Nanobody variants against a Nocardia anti-sigma factor antagonist

Target, the anti-sigma factor antagonist from Nocardia: MNNRPDETRSPAADDPAADLCRRLDAVSESAGQVIVLHARGEIDAYTLPRWRSLLESAVPESAEGGHLVVDLDEVTFLSVRAVMVLTDLAQHLDRRGIGMHLADGRAATTIARVIDLAGMTEWISIHRDVATALAATAGPRSDT

Starting nanobody, numbered sequentially along its chain: EVQLVESGGGLVQAGGSLRLSCVASGIDISDDELAWYRQPPGNERDWVATIYEELTLYADSVKGRFTVSRDNAKNTLYLQMNSLEPEDTATYYCWDTDTSIWGQGTLVTVSS

A model of the two together, with the target as the first chain:
Amino acid sequence: MNNRPDETRSPAADDPAADLCRRLDAVSESAGQVIVLHARGEIDAYTLPRWRSLLESAVPESAEGGHLVVDLDEVTFLSVRAVMVLTDLAQHLDRRGIGMHLADGRAATTIARVIDLAGMTEWISIHRDVATALAATAGPRSDT
Amino acid sequence: EVQLVESGGGLVQAGGSLRLSCVASGIDISDDELAWYRQPPGNERDWVATIYEELTLYADSVKGRFTVSRDNAKNTLYLQMNSLEPEDTATYYCWDTDTSIWGQGTLVTVSS
């Protein structure tokens, strides 16, 4: 049997766009210069194009400065390629003054190892949850 | 036809070792992201190990005891399992994440 353990077939699966949304989705929210992207589902070869699209949509091209927090707590699978997409985005955002933070209490050591091997530990901060990530974006400030 | 075929499972006593193999046919897996999963009886599949290029990653429960590797000349993924414990009893599956292809599984039973 060559199916993923959690993969199912249904009549709705004849609509590829709807199937991708069921497998991987995200909701963004923002407050000031902080954007939080809450992802859920599976990020693998099938959903990787959607992962790129969700990330691109989360941060407007006009945004400068601030922070992106990627919440991975409801992500049930995260491929190495999916982490590499995050590292590519982090380099792009760094040039715009935007810091990247990841929140994932379940697989932090796996993600951390990939980020370390990619040489990106100075540009991507990893936190156990969103609250900790948000605290890291806050600090003593005299301006906005 | 594209398929992944696991082998090397069996019955082994606690503290023993096994080496699992996953042979690919119909595709070249040399540059693919490959993983081992296991499904204990009555439970969901759990991630065990991943290999991508020179990167190897392991679940905490197997780190230090299991080693994932590949032989690109043989188009084969390996899992060396040492210091086996009864909790390692499961059906082990290989997965090519780049093609979304699973193998059929090979049963490992660790007796105390």

Nothing here was measured: all structures and binding effects were computational predictions.

1. We began with L55G, in the binder's CDR2. Its predicted hold on the target was looser than that of the starting design. Glycine removed a hydrophobic side chain and probably made the loop more flexible, but neither design could be placed reliably on the target, so the comparison was uncertain and no contact explained it. The starting design remained the reference, our best design so far.

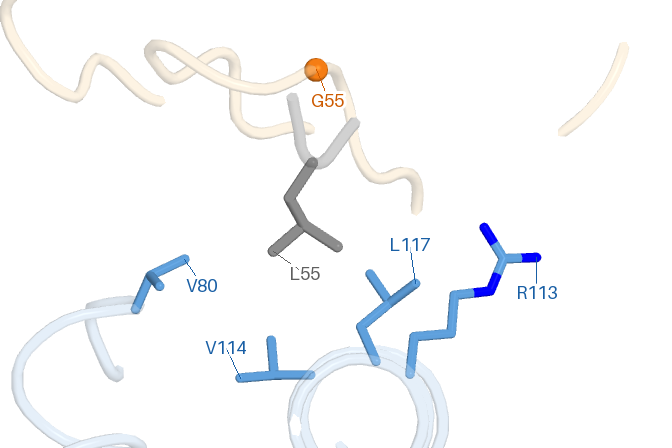
L55G near target Val80, Arg113, Val114 and Leu117, with the old side chain in gray, the new one in orange and target residues in blue. Here and below, any dashes link polar atoms that lie close in one sampled model; the text follows the consensus of the predictions, so the two can differ.

2. In the Y52L variant, also in CDR2, predicted recognition of the target was better. With Tyr52 there had been no dependable binding geometry; now there was one, with Leu52 resting against the target's helical residues Val80 and Arg81. A compact, nonpolar side chain plausibly suited the valine and the hydrocarbon stretch of the arginine better than a large phenol ring did. This variant became the reference.

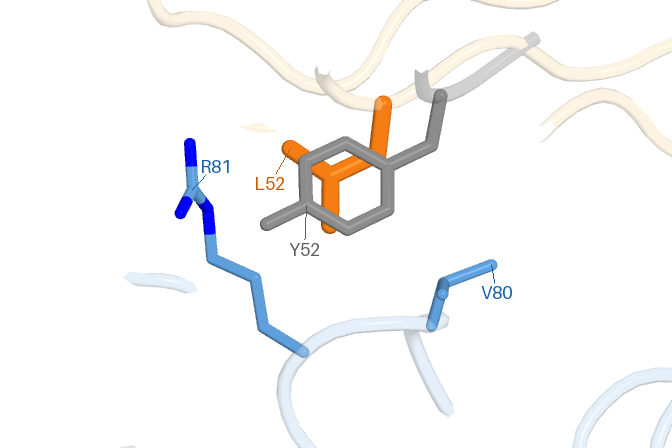
Y52L beside target Val80 and Arg81.

3. After E33P, in CDR1, the computed affinity was far lower. The binder's Glu33 had lain against target Ser79 and Val80 and hydrogen-bonded to the backbone of Val80 and Arg81, where a loop entered a helix. Backbone NH groups at the start of a helix are natural partners for a carboxylate. Proline could offer no such bonds and may also have distorted CDR1. The complex lost its defined geometry, and we kept Glu33.

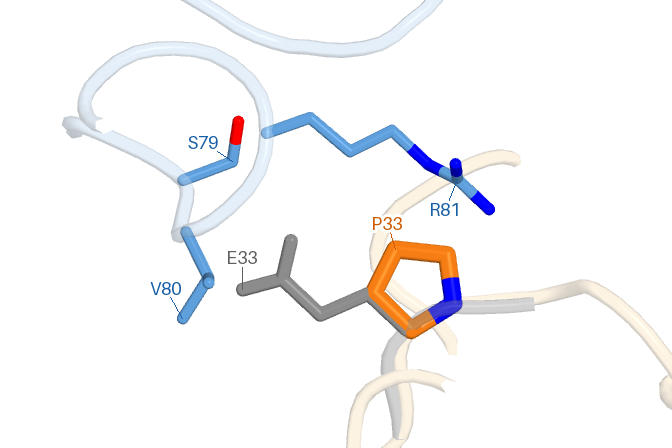
E33P overlaid on the reference pose, with target Ser79, Val80 and Arg81.

4. The predicted outcome of L52W with D98Q for engagement of the target was a large loss. In the reference, Leu52 had contacted target Val80 and Arg81, while Asp98 in CDR3 had touched target Ala45 and formed a salt bridge with Arg81. The variant had no reliable placement. Tryptophan may have been too bulky, and glutamine lacked the charge for a salt bridge, but the two effects could not be separated. Neither mutation was kept.

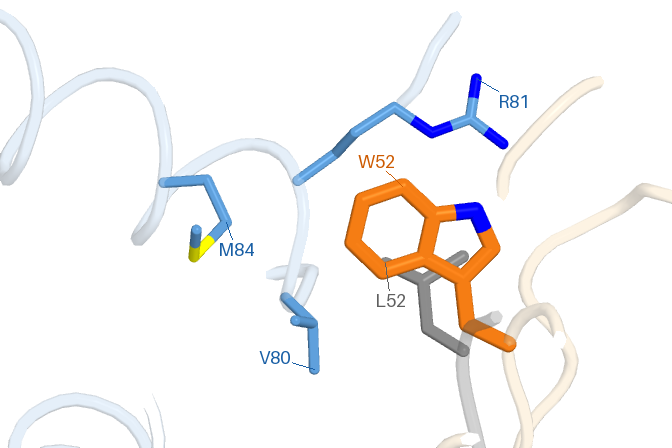
L52W beside target Val80, Arg81 and Met84.

5. The L57H variant was expected to bind much less avidly than the reference. Leu57, in the binder's CDR2, had leaned on the target's helical Arg113 and Val114; with histidine, no convincing complex emerged. A flat, polar ring was presumably a poor substitute for an aliphatic side chain against valine. Leu57 stayed.

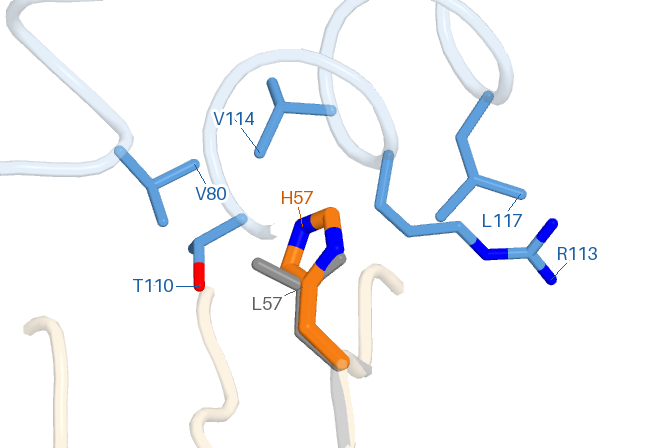
L57H overlaid on the reference pose, with target Val80, Thr110, Arg113, Val114 and Leu117.

6. Next came L57D, and the modelled hold on the target was much looser. One might have expected aspartate to pair with target Arg113, yet the leucine's contacts with Arg113 and Val114 gave way to no well-defined interface. The likely lesson was that this spot rewarded nonpolar contact, and that a nearby arginine did not offset the cost of pressing a charge against valine. The reference stood.

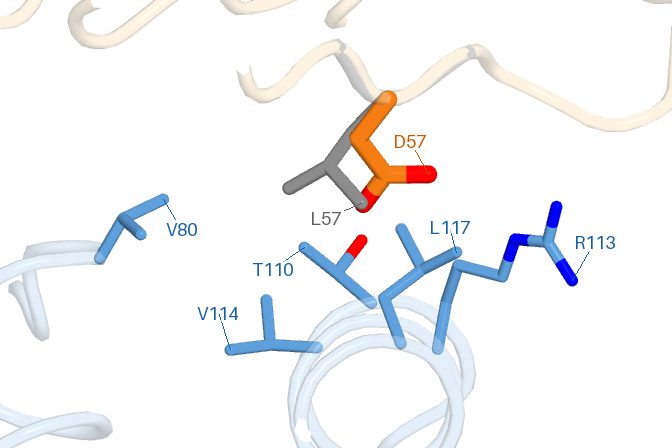
L57D overlaid on the reference pose, with target Val80, Thr110, Arg113, Val114 and Leu117.

7. In the variant combining E33W and L52N, predicted recognition was far poorer. Both binder positions had met the target around Val80 and Arg81, Glu33 through backbone hydrogen bonds and Leu52 through packing. Tryptophan removed the carboxylate, and asparagine put a polar amide in place of a greasy side chain. Either could have explained why the binder no longer settled on the target. Both were dropped.

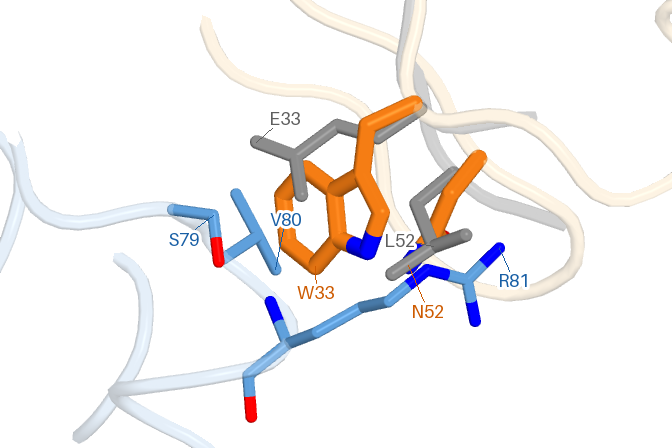
E33W and L52N overlaid on the reference pose, with target Ser79, Val80 and Arg81.

8. After E33Q with T97L, the computed affinity was much lower. Glutamine kept the shape of Glu33 without its charge, which may have weakened the bonds to the target backbone at Val80 and Arg81. In CDR3, however, a larger leucine also replaced Thr97, which had rested on target Phe77. With no trustworthy complex to inspect, we could not single out either mutation, and neither went forward.

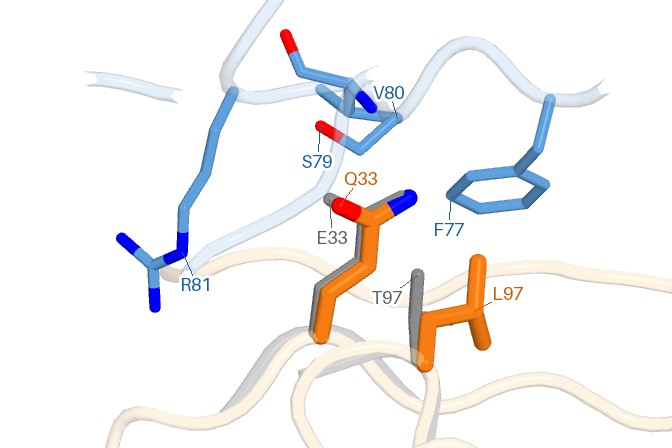
E33Q and T97L overlaid on the reference pose, with target Phe77, Ser79, Val80 and Arg81.

9. For L55T with L57D, the predicted outcome for target engagement was a heavy loss. The two CDR2 leucines had covered neighboring parts of one target helix, Leu55 at Leu117 and Leu57 at Arg113 and Val114. With polar residues at both, the binder's position became uncertain. Because L57D alone had already done that, we learned little about threonine at 55. Both leucines were retained.

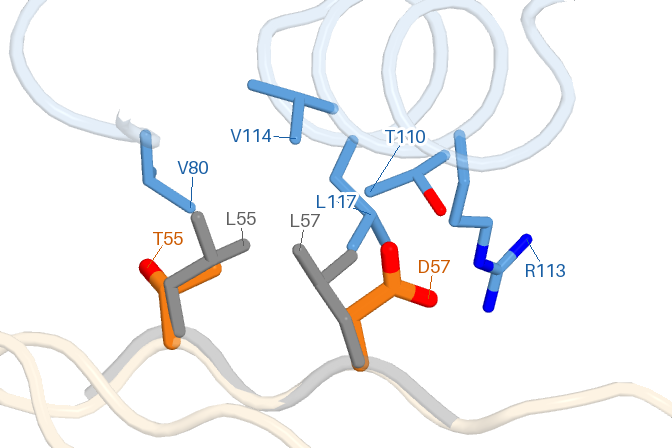
L55T and L57D overlaid on the reference pose, with target Val80, Thr110, Arg113, Val114 and Leu117.

10. The T97H variant was predicted to bind more avidly than the reference. Where the binder's Thr97 had touched only target Phe77, His97 reached Asp44, Ala45, Ser79 and Arg81, hydrogen-bonding to the Ala45 backbone and to Ser79. An imidazole offers a flat packing surface along with nitrogens that can donate or accept hydrogen bonds, which seemed to suit this largely polar patch. This variant, carrying Y52L and T97H, became the reference.

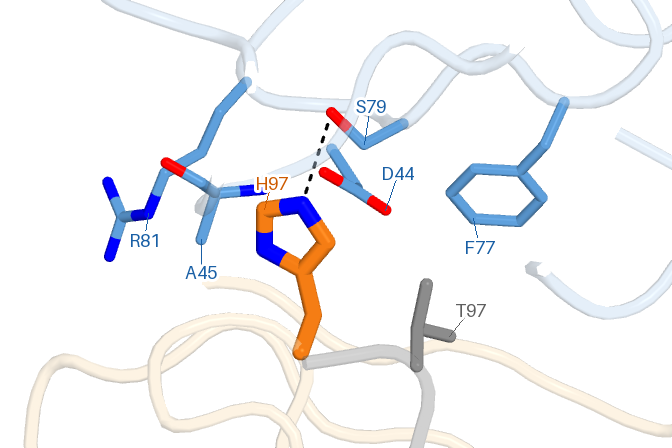
T97H among target Asp44, Ala45, Phe77, Ser79 and Arg81.

11. We then came to D31M with E33S, both in CDR1. The predicted hold was far looser. The binder's Asp31 had bonded to target Arg81 through its own backbone, which methionine could in principle also do, though without the complementary charge. Serine was probably too short to reproduce the Glu33 bonds to the Val80 and Arg81 backbone. No dependable binding mode remained, and we discarded the pair without being able to divide the blame.

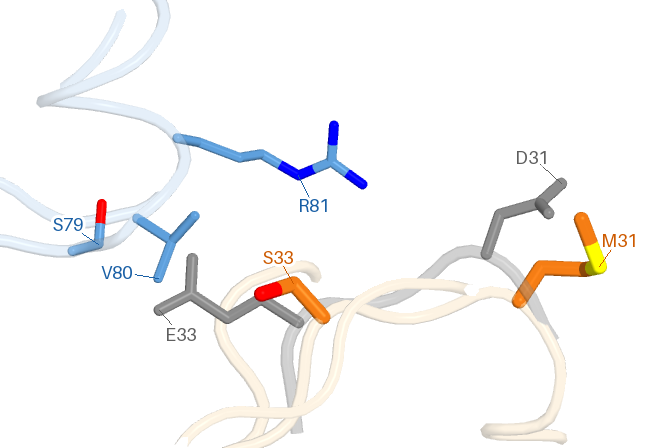
D31M and E33S near target Ser79, Val80 and Arg81.

12. In the variant with E33R and L57R, modelled recognition was much poorer. Glu33 had bonded to the target backbone at Val80 and Arg81, and Leu57 had lain against Arg113 and Val114. Each mutation thus brought a long, positive side chain toward a target arginine. Repulsion or crowding at either site could have accounted for the lack of a credible complex. The reference was unchanged.

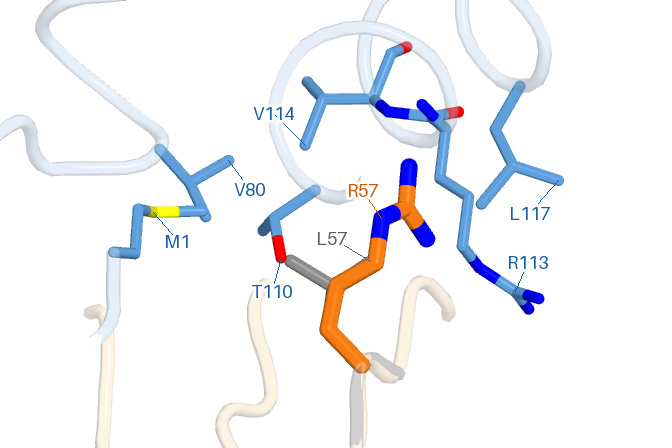
L57R overlaid on the reference pose, with target Val80, Thr110, Arg113, Val114 and Leu117.

13. After E33R with L57V, the expected affinity was again far lower, and the binder could not be positioned with confidence. Valine preserved the nonpolar character of Leu57, though with less reach toward target Arg113 and Val114. We suspected the charge reversal at 33, which removed the acceptor for the target's backbone hydrogen bonds, but neither mutation was tested alone. We kept neither.

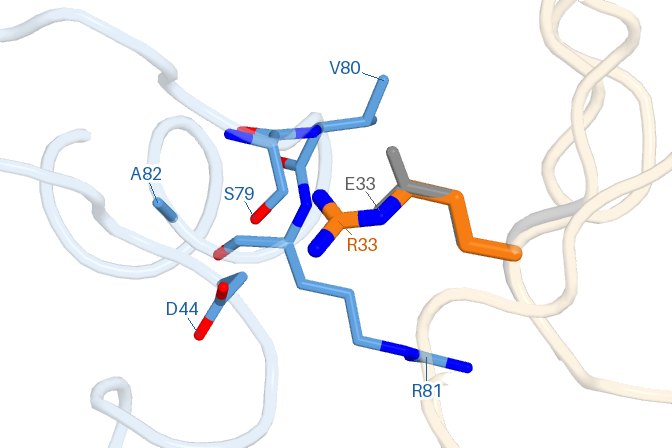
E33R overlaid on the reference pose, with target Asp44, Ser79, Val80, Arg81 and Ala82.

14. The predicted outcome of L57I with S100N for engagement of the target was an improvement. The binder's Ile57 kept the contact with target Val114 but gave up the one leucine had made with Arg113. In CDR3, Ser100 had had no consistent partner, and Asn100 only grazed target Arg9. Isoleucine was consistent with an aliphatic preference at 57, but these contacts did not explain the gain, and neither mutation could be credited alone. Both entered the new reference.

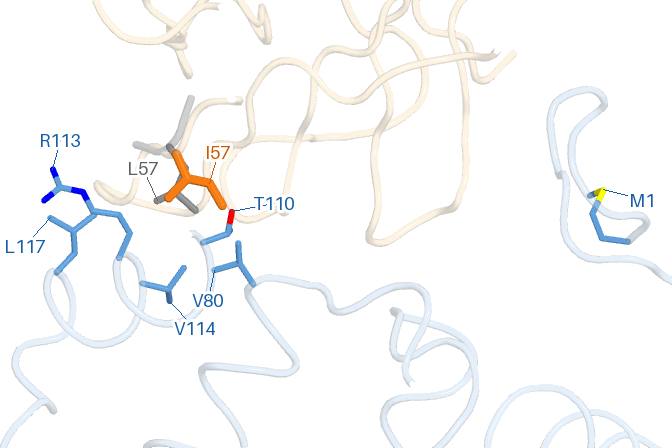
L57I near target Val80, Thr110, Arg113, Val114 and Leu117.

15. The L52Q variant was predicted to bind far less avidly than the reference. The binder's Gln52 still touched target Val80 but lost the leucine's contact with Arg81, and Asp98 stopped packing against Arg81 too. This suggested that Leu52, besides supplying nonpolar surface, helped hold the arginine where CDR3 could meet it. We retained leucine.

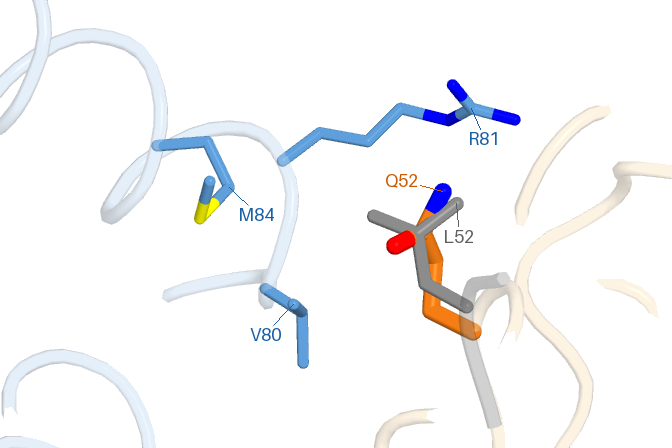
L52Q beside target Val80, Arg81 and Met84.

The best design overall came from variant 14 and carried Y52L, L57I, T97H and S100N. It was predicted to bind far better than the starting design, with a confidently modelled interface.

Its sequence was: EVQLVESGGGLVQAGGSLRLSCVASGIDISDDELAWYRQPPGNERDWVATILEELTIYADSVKGRFTVSRDNAKNTLYLQMNSLEPEDTATYYCWDHDTNIWGQGTLVTVSS

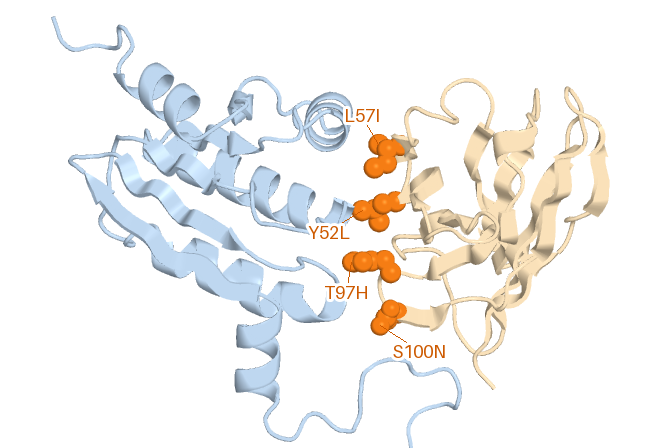
The whole final complex, with the target in pale blue, the binder in pale orange and side chains that differ from the start as orange spheres.

So what did this target want? The predictions favored a binder that surrounded target Val80 and Arg81. Glu33 hydrogen-bonded to their backbone, Leu52 packed against both, Asp98 formed a salt bridge with Arg81, and the Asp31 backbone bonded to that same arginine. On the polar patch alongside, they favored histidine over threonine at 97; in the final model it bonded to the Ala45 backbone and packed on Asp44, Ala45, Phe77, Ser79 and Arg81. Nonpolar contacts completed the interface, with binder Trp95 on target Phe77, Leu55 on Leu117 and Ile57 on Val114.

The predictions therefore favored keeping acidic side chains at 33 and 98 and medium-sized aliphatic ones at 52, 55 and 57. They argued against tyrosine or glutamine at 52, histidine or aspartate at 57 and, less surely, glycine at 55. Every variant that replaced Glu33 fared far worse, although only proline was tested alone, and Asp31 and Asp98 were changed only alongside other mutations.